User: The target is a NIPSNAP domain-containing protein from Ketogulonicigenium vulgare, possibly just one domain of it, and the binder is an antibody Fv.

Target: MILEITSYTPHDGMAEAVLAHRKRGCDVRAAMGLPRGDVYLLVDGTGPVVRWLCQYPDRAAFDADMAARALSPDFAVQREEMGKLIAGFSREVFTKE

Starting Fv: VH: QVQLLESGAVLARPGTSVKISCKASGFNFISNLFHWVKQRPGQGLEWIGGNLPLNDKTMYDPKFQGRVTITADTSTSTVFMELSSLRSEDTAVYYCARSENDALAYWGQGTLVTVSS VL: DIQMTQSPSSLSASVGDRVTITCKASQDVYEYLSWYQQKPEKAPKSLIYYIDKLEDGVPSRFSGSGSGTDYTLTISSLQPEDFATYYCLQTLFVILTFGGGTKVEIK

Here is the predicted structure of the unmutated complex.
């Protein structure tokens, strides 16, 4: 089991826009036949306030998802639009123990 | 160990076609995005196109659209690039590469294609 | 298409020097910027992905930085094995674009 977490640091005043945009990103994923994942808002702690989490059965499924995103013009538009709203981005990938 | 092993050097005549190969090992073949990259002698790197073998989806740089065909054979874990209507400016080393983390993390050794009359 | 302009196109440096190479994109490429090293007669080698993440086995003297349209590869103390050509790459869009390269030569 693989867990992907992407984290978004909004520009000042952009937190709601980032949240809404990441939710629309889940719709783009669904249209591509990919898992939607789940969007979270940080309510306690420090760090990026918007996060997206997605689980995959194995490494091959995660790799295929990453490859499908890289070849999608619709997803490239999503990345470009998000880039205008955020000051920071990170991706982390975990194995379930 | 991830490995990309390309086919040997090719000498070709103008107006003909060449098909070169990239055999992959050490990872799940169909789930990974492959790329072809051109480098003319003494020049920089130029992206040609990419392929995802799982669904045979391909994308090409428009500069190569219509002359390049990228395909994959899952039974041999091999990606191919065929370049048609060869010209002298097609003389170059052609690299295959595999994506990881939105970068070209793994590279083949390169295939020299020489186009001469 | 995005243009990626590297500066300088070549430079001469001595072992121990701090070397800085810049890559300028014709528009924002955000986190989708990576760096490659190529030695003569060899395939490129991935150094850095997502602006500042070092590939496994890459020495800590290499670092990346930047945002918007301006990105930098820095070698803090140049070693003999670092004389090579360096390329940036944008992967924001489906059509990928390399910079023109920067050749680092021995002074």
């Amino acid at each position: 089991m693989i867990l992907e977490i992407t984290s978004y640091t909004p520009h000042d005043g952009m937190a709601e826009a980032v949240l809404a945009h990441r939710k629309r990103g889940c719709d783009v994923r669904a249209a591509m036949g990919l898992p939607r994942g789940d969007v979270y808002l940080l309510v306690d702690g420090t760090g990026p306030v918007v996060r997206w989490l997605c689980q995959y059965p194995d490494r091959a499924a995660f790799d295929a998802d990453m490859a499908a995103r890289a070849l999608s013009p619709d997803f490239a538009v999503q990345r470009e639009e998000m880039g205008k709203l955020i000051a920071g981005f990170s991706r982390e990938v975990f194995t379930k123990e | 160990q991830v490995q990309l092993l390309e086919s040997g050097a090719v000498l070709a005549r103008p107006g003909t076609s060449v098909k070169i190969s990239c055999k992959a090992s050490g990872f799940n073949f169909i789930s990974n995005l492959f790329h072809w990259v051109k480098q003319r002698p003494g020049q920089g790197l130029e992206w040609i196109g990419g392929n995802l073998p799982l669904n045979d989806k391909t994308m090409y740089d428009p500069k190569f659209q219509g002359r390049v065909t990228i395909t994959a054979d899952t039974s041999t874990s091999t990606v191919f690039m065929e370049l048609s209507s060869l010209r002298s400016e097609d003389t170059a080393v052609y690299y295959c590469a595999r994506s990881e983390n939105d970068a070209l993390a793994y590279w083949g050794q390169g295939t020299l294609v020489t186009v001469s009359s | 298409d995005i243009q990626m302009t590297q500066s300088p196109s070549s430079l001469s440096a001595s072992v121990g020097d701090r070397v800085t190479i810049t890559c300028k994109a014709s528009q924002d490429v955000y986190e989708y910027l990576s760096w490659y090293q190529q030695k003569p007669e060899k395939a490129p080698k991935s150094l850095i992905y997502y602006i500042d993440k070092l590939e496994d086995g890459v020495p800590s003297r290499f670092s990346g930085s930047g945002s918007g349209t301006d990105y930098t590869l820095t070698i803090s103390s140049l070693q003999p094995e670092d004389f090579a050509t360096y390329y940036c790459l944008q992967t924001l869009f489906v059509i990928l674009t390399f910079g023109g390269g920067t050749k680092v030569e021995i002074k």

Where does the antibody sit?

Advisor: It covers a largely helical stretch of the target from A60 to G83, plus nearby I86 and the strand residues F89 and R91. Numbering runs sequentially along each chain, not by an antibody scheme. All structures and binding outcomes here are predictions, with no measured affinities behind them.

User: What does heavy-chain L52->M/D102->Q do? L52 rests on target A67, and D102 forms a salt bridge with target R91.

Advisor: This mutant is expected to be a much weaker binder than the start, which remains the running best. It has no reliable docked structure. Losing the charge pair may matter, but either mutation could be responsible.

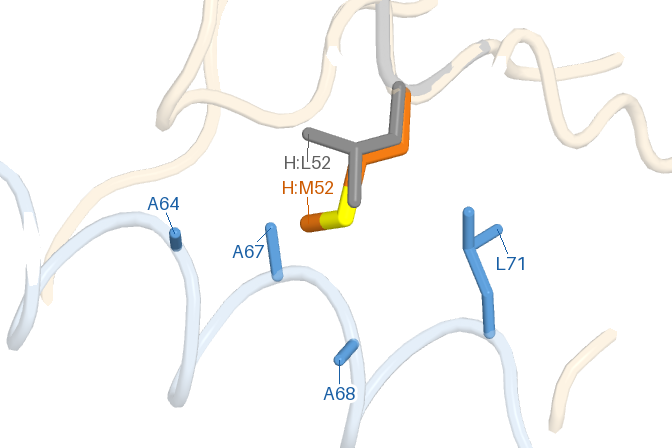
Heavy-chain L52->M overlaid on the earlier pose near target A67 and A68, with the old side chain gray, the new one orange and target residues blue. Only one of the repeated predictions is pictured each time, with dashes for its possible hydrogen bonds; the text counts only contacts that most of the models share.

User: Light-chain Y50 hydrogen-bonds to target R91. What about Y50->W?

Advisor: The modelled interface deteriorates sharply, and no convincing pose emerges. Tryptophan lacks tyrosine's hydroxyl, and its wider, rigid ring may fit poorly beside R91.

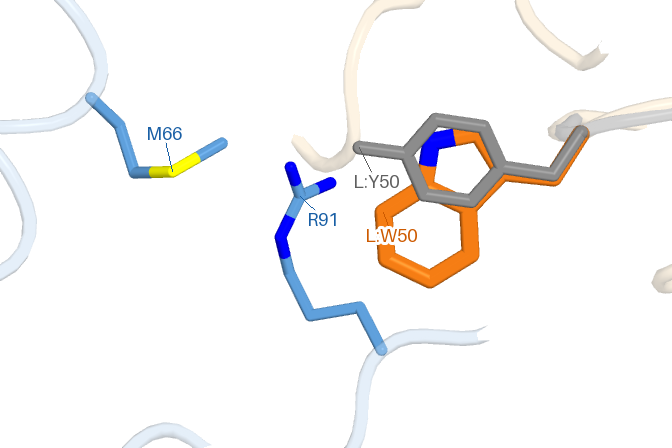
Light-chain Y50->W with target M66 and R91.

User: And light-chain Q27->F/T91->D? Q27 hydrogen-bonds to target E80, while T91 grazes target R79.

Advisor: The pair is expected to reduce affinity greatly, leaving the antibody's placement uncertain. Phenylalanine cannot make that hydrogen bond, and aspartate may be costly to bury, but their effects cannot be separated.

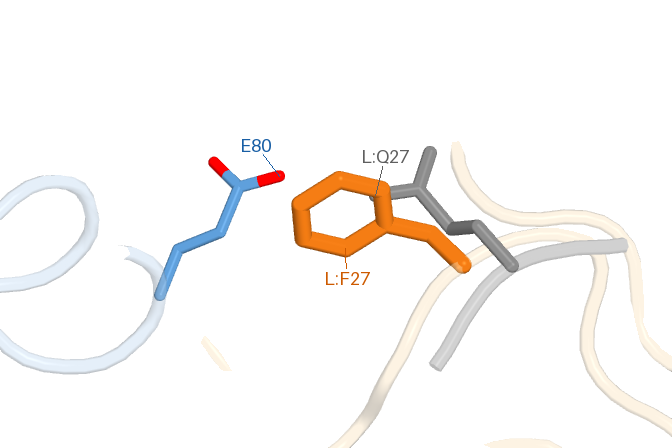
Light-chain Q27->F superimposed on the earlier pose beside target E80.

User: Heavy-chain N28 lies against target A60, and light-chain F93 against target E80. How does heavy-chain N28->D/light-chain F93->S fare?

Advisor: It is expected to be a stronger binder and becomes the running best. D28 still touches A60, S93 has no lasting target contact, and heavy-chain D102 gains a salt bridge with target R79. The aromatic ring seems dispensable, though neither mutation can take the credit alone.

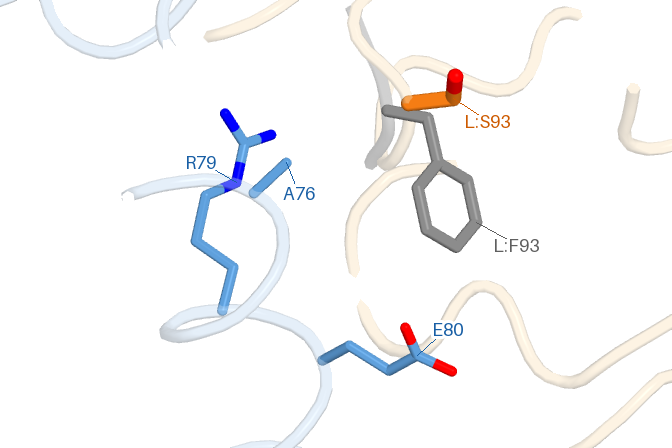
Light-chain F93->S near target A76, R79 and E80.

User: What about heavy-chain N32->Q/light-chain L96->N on top of that? N32 only brushes target D63 and A67, and L96 makes no steady target contact.

Advisor: The modelled interface improves, so both mutations carry forward. Q32 packs against D63 and hydrogen-bonds to it, plausibly thanks to its extra reach, while N96 stays off the target. Heavy-chain S31 loses a hydrogen bond to the target's A60 backbone, and heavy-chain D102 its bridge to R91. The new D63 contact may outweigh these losses, but N96 could contribute indirectly.

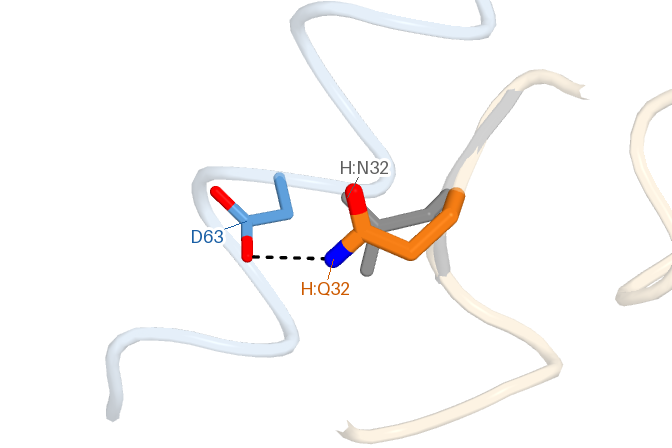
Heavy-chain N32->Q beside target D63.

User: Heavy-chain L33 sits against target A67 and L71. What happens with L33->W?

Advisor: A far weaker binder is expected, with no dependable pose. Leucine suits this nonpolar helix face, and tryptophan probably needs more room than it offers.

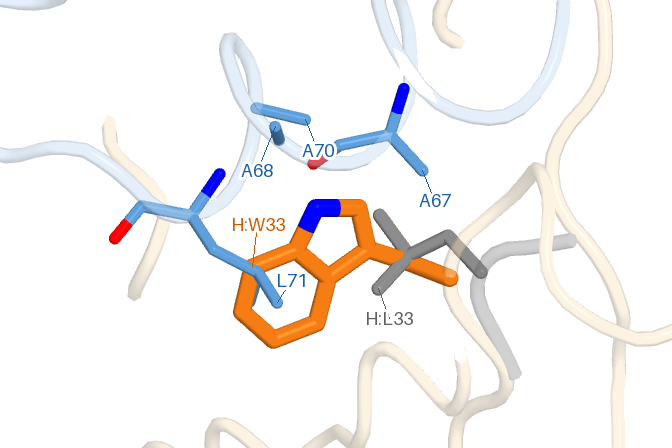
Heavy-chain L33->W overlaid on the earlier pose among target A67, A68, A70 and L71.

User: And light-chain Y30->L/Y50->R? Y30 touches target E80, G83 and K84, and Y50 has its hydrogen bond to target R91.

Advisor: Predicted affinity is about unchanged, and the running best stays. L30 keeps only G83, and R50 puts a positive charge near R91. Meanwhile, light-chain E31 gains a salt bridge and light-chain Y32 a hydrogen bond, both with R91, which may offset the repulsion.

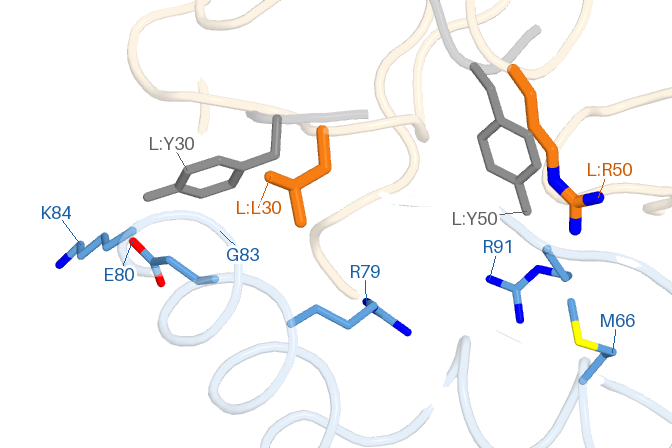
Light-chain Y30->L/Y50->R with target residues including E80, G83, K84 and R91.

User: Light-chain V94 nestles against target L71, S72 and P73. What does V94->G do?

Advisor: It is expected to reduce affinity severely. G94 just skims target A70. Light-chain Q27 also loses its hydrogen bond to E80, and light-chain L92 its packing against R79 and E80. Valine probably anchors this loop, and glycine both removes that anchor and loosens the backbone.

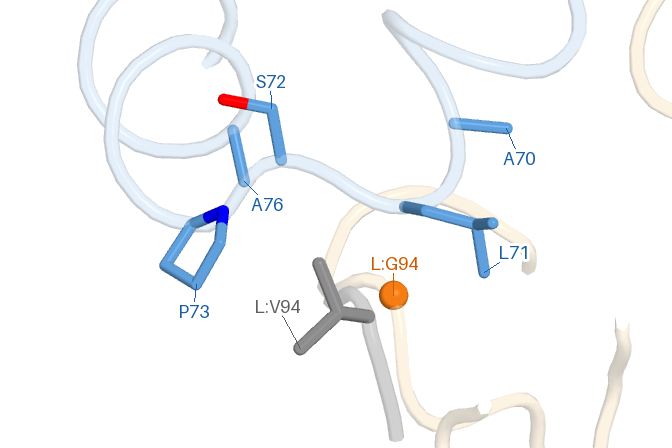
Light-chain V94->G near target L71, S72 and P73.

User: Light-chain E31 leans on target F89. How about E31->V?

Advisor: This mutation is expected to enhance affinity and joins the running best. V31 keeps the F89 contact, and heavy-chain D102 regains its salt bridge with target R91. A compact nonpolar side chain likely suits the phenyl ring better than a carboxylate does.

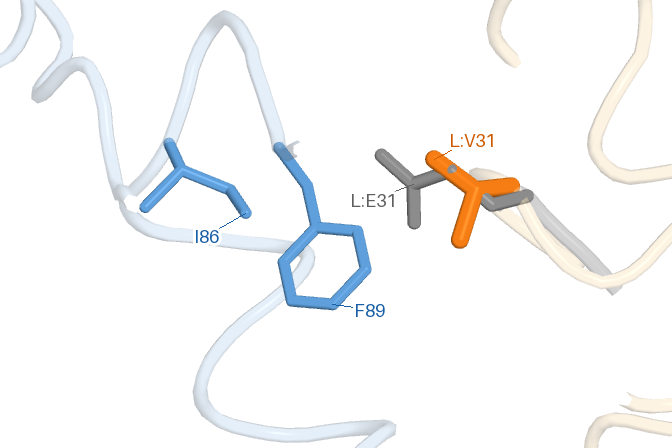
Light-chain E31->V beside target I86 and F89.

User: Light-chain L92 packs against target R79 and E80, and its backbone hydrogen-bonds to R79. What of L92->E?

Advisor: The modelled interface deteriorates badly. That is despite E92 keeping the backbone bond, forming a salt bridge with R79 and hydrogen-bonding to the E80 backbone. Leucine's packing is gone, and heavy-chain L52 loses contact with target A68. The new bonds may not repay the cost of burying a charge near acidic E80.

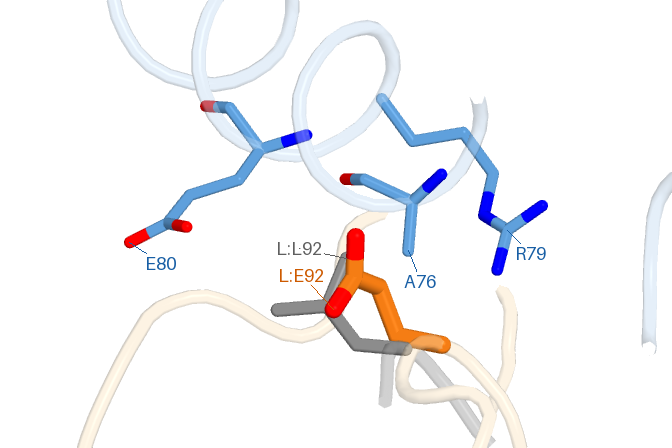
Light-chain L92->E with target A76, R79 and E80.

User: And light-chain L92->W, replacing that same leucine against R79 and E80?

Advisor: It is expected to be a much weaker binder. W92 packs only against R79, without the backbone bond. Light-chain Q27 loses target E80 and light-chain V94 loses P73. New contacts form, from heavy-chain M59 to P73, light-chain Y30 to the G83 backbone and light-chain Y32 to R79, so the bulky ring may be shifting the interface into a poorer fit.

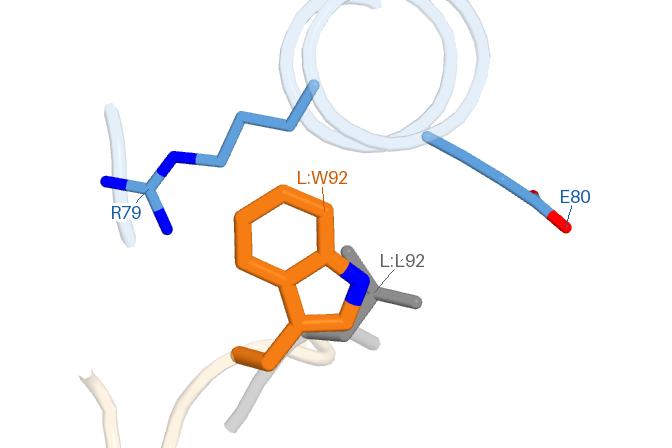
Light-chain L92->W against target R79 and E80.

User: Light-chain V31 now touches target F89. How does V31->L compare?

Advisor: Leucine is expected to reduce affinity, so valine stays. L31 still touches F89, and the contacts do not explain the difference. The shorter side chain may simply fit better.

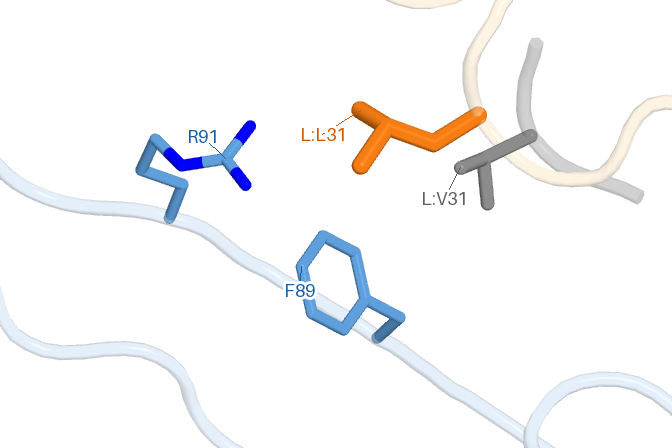
Light-chain V31->L near target F89 and R91.

User: What about heavy-chain S31->I/Q32->K? S31 contacts target A60 and A64, with a backbone-to-backbone hydrogen bond to A64, and Q32 hydrogen-bonds to target D63.

Advisor: The modelled interface deteriorates greatly. I31 touches both alanines but lacks the backbone bond, and heavy-chain D28 loses A60. K32 forms a salt bridge with D63, yet heavy-chain E100 now lies close to that same acid. Crowding or charge repulsion could be responsible, and neither mutation is isolated.

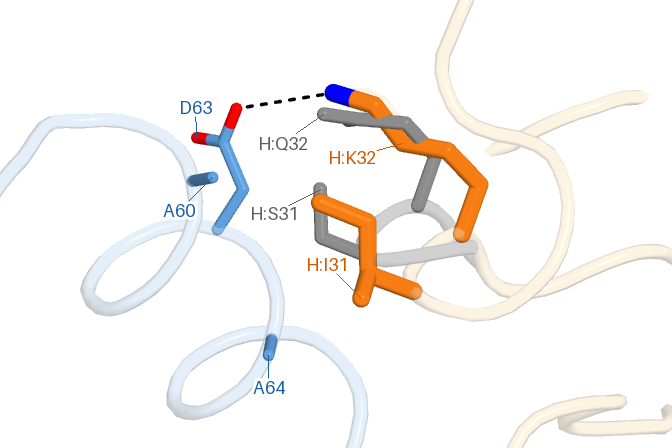
Heavy-chain S31->I/Q32->K with target A60, D63 and A64.

User: Light-chain Y30 currently rests on target E80 and G83. What does Y30->I give?

Advisor: A stronger binder is expected, and this becomes the running best. I30 touches just G83. Light-chain Y32 gains a hydrogen bond to target R79, while light-chain Q27 loses its bond to E80 and light-chain L92 its backbone bond to R79. A compact side chain may sit well on the flat patch at glycine, though the contacts leave the gain partly unexplained.

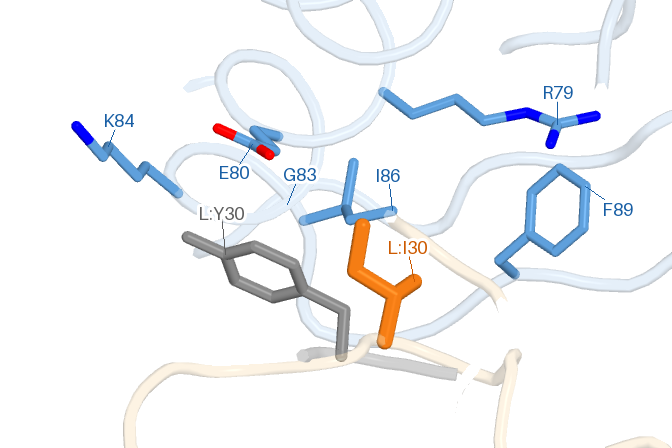
Light-chain Y30->I with target residues including R79, E80 and G83.

User: Heavy-chain G50 lightly touches target L71, and heavy-chain L52 lies on target A67 and A68. And G50->D/L52->M?

Advisor: These mutations are expected to reduce affinity drastically, and no trustworthy pose results. Aspartate adds bulk and charge near nonpolar L71, a plausible cause. However, both mutants containing M52 fare badly, so methionine is also suspect.

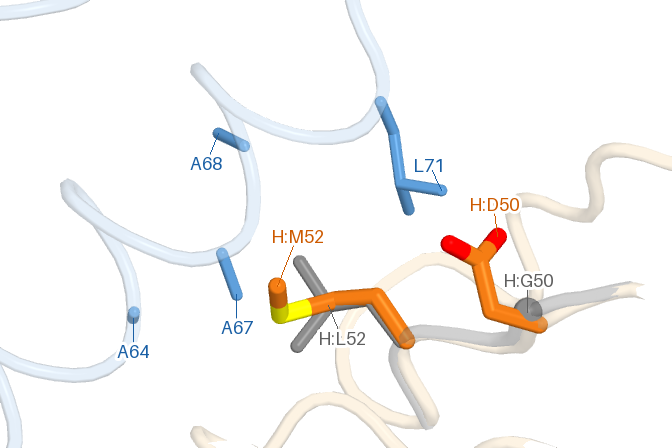
Heavy-chain G50->D/L52->M superimposed on the earlier pose near target A67, A68 and L71.

User: Light-chain L92 still packs against target R79 and E80. What about L92->F?

Advisor: The modelled interface is about as good as before, and leucine stays. F92 keeps both contacts, and light-chain Y32 gains a hydrogen bond to target R91. Set beside glutamate and tryptophan, this suggests a place for a nonpolar side chain of limited size.

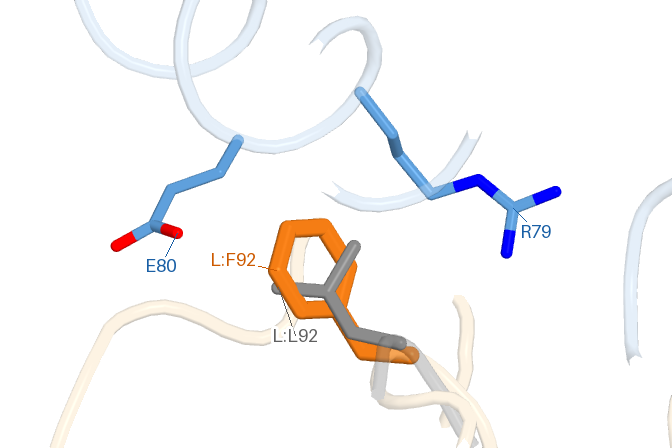
Light-chain L92->F beside target R79 and E80.

User: And heavy-chain S31->N/D102->K? S31 touches target A60 and A64, with its backbone bond to A64, and D102 pairs with target R91.

Advisor: This mutant is expected to be a far weaker binder and finds no reliable pose. Lysine would face a positive arginine, and asparagine may crowd the helix. Either could account for the result.

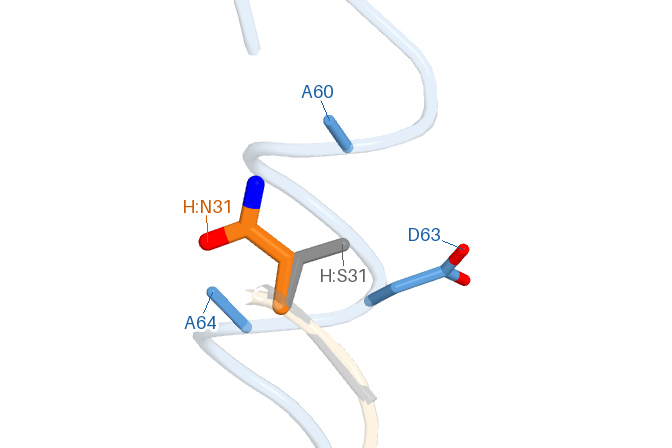
Heavy-chain S31->N overlaid on the earlier pose near target A60, D63 and A64.

User: Which design comes out best overall?

Advisor: The one combining heavy-chain N28->D/N32->Q with light-chain Y30->I/E31->V/F93->S/L96->N. It is expected to be a much stronger binder than the start, and its interface is predicted with confidence.

Final Fv: VH: QVQLLESGAVLARPGTSVKISCKASGFDFISQLFHWVKQRPGQGLEWIGGNLPLNDKTMYDPKFQGRVTITADTSTSTVFMELSSLRSEDTAVYYCARSENDALAYWGQGTLVTVSS VL: DIQMTQSPSSLSASVGDRVTITCKASQDVIVYLSWYQQKPEKAPKSLIYYIDKLEDGVPSRFSGSGSGTDYTLTISSLQPEDFATYYCLQTLSVINTFGGGTKVEIK

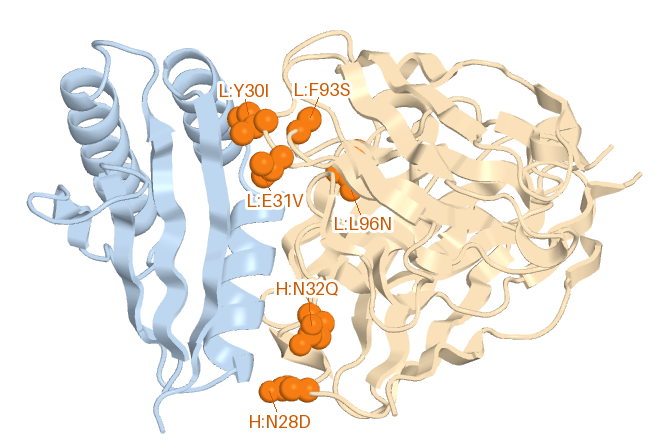
The whole final complex, with the target pale blue, the binder pale orange and side chains that differ from the start as orange spheres.

User: So what does this target want from a binder?

Advisor: The predictions favor modestly sized nonpolar side chains on its nonpolar patches. Heavy-chain L33, L52 and M59, together with the stem of K57, cover target A67, A68 and L71, and light-chain V94 holds L71 through P73. Light-chain position 92 takes leucine or phenylalanine against R79 and E80. Light-chain I30 suits G83, and valine does best among the residues tried at light-chain 31, facing F89.

Polar partners complete the modelled interface. Heavy-chain Q32 meets target D63, light-chain Y32 meets R79, and heavy-chain D102 and light-chain Y50 meet R91, while heavy-chain D28 and small S31 sit at the A60 end of the helix. Support for keeping S31, Q32, L52 and D102 comes only from paired mutations, so it is less certain.

The predictions disfavor tryptophan at heavy-chain 33 and light-chain 50 or 92, glycine at light-chain 94, and glutamate at light-chain 92. They also caution against trading close packing for a salt bridge.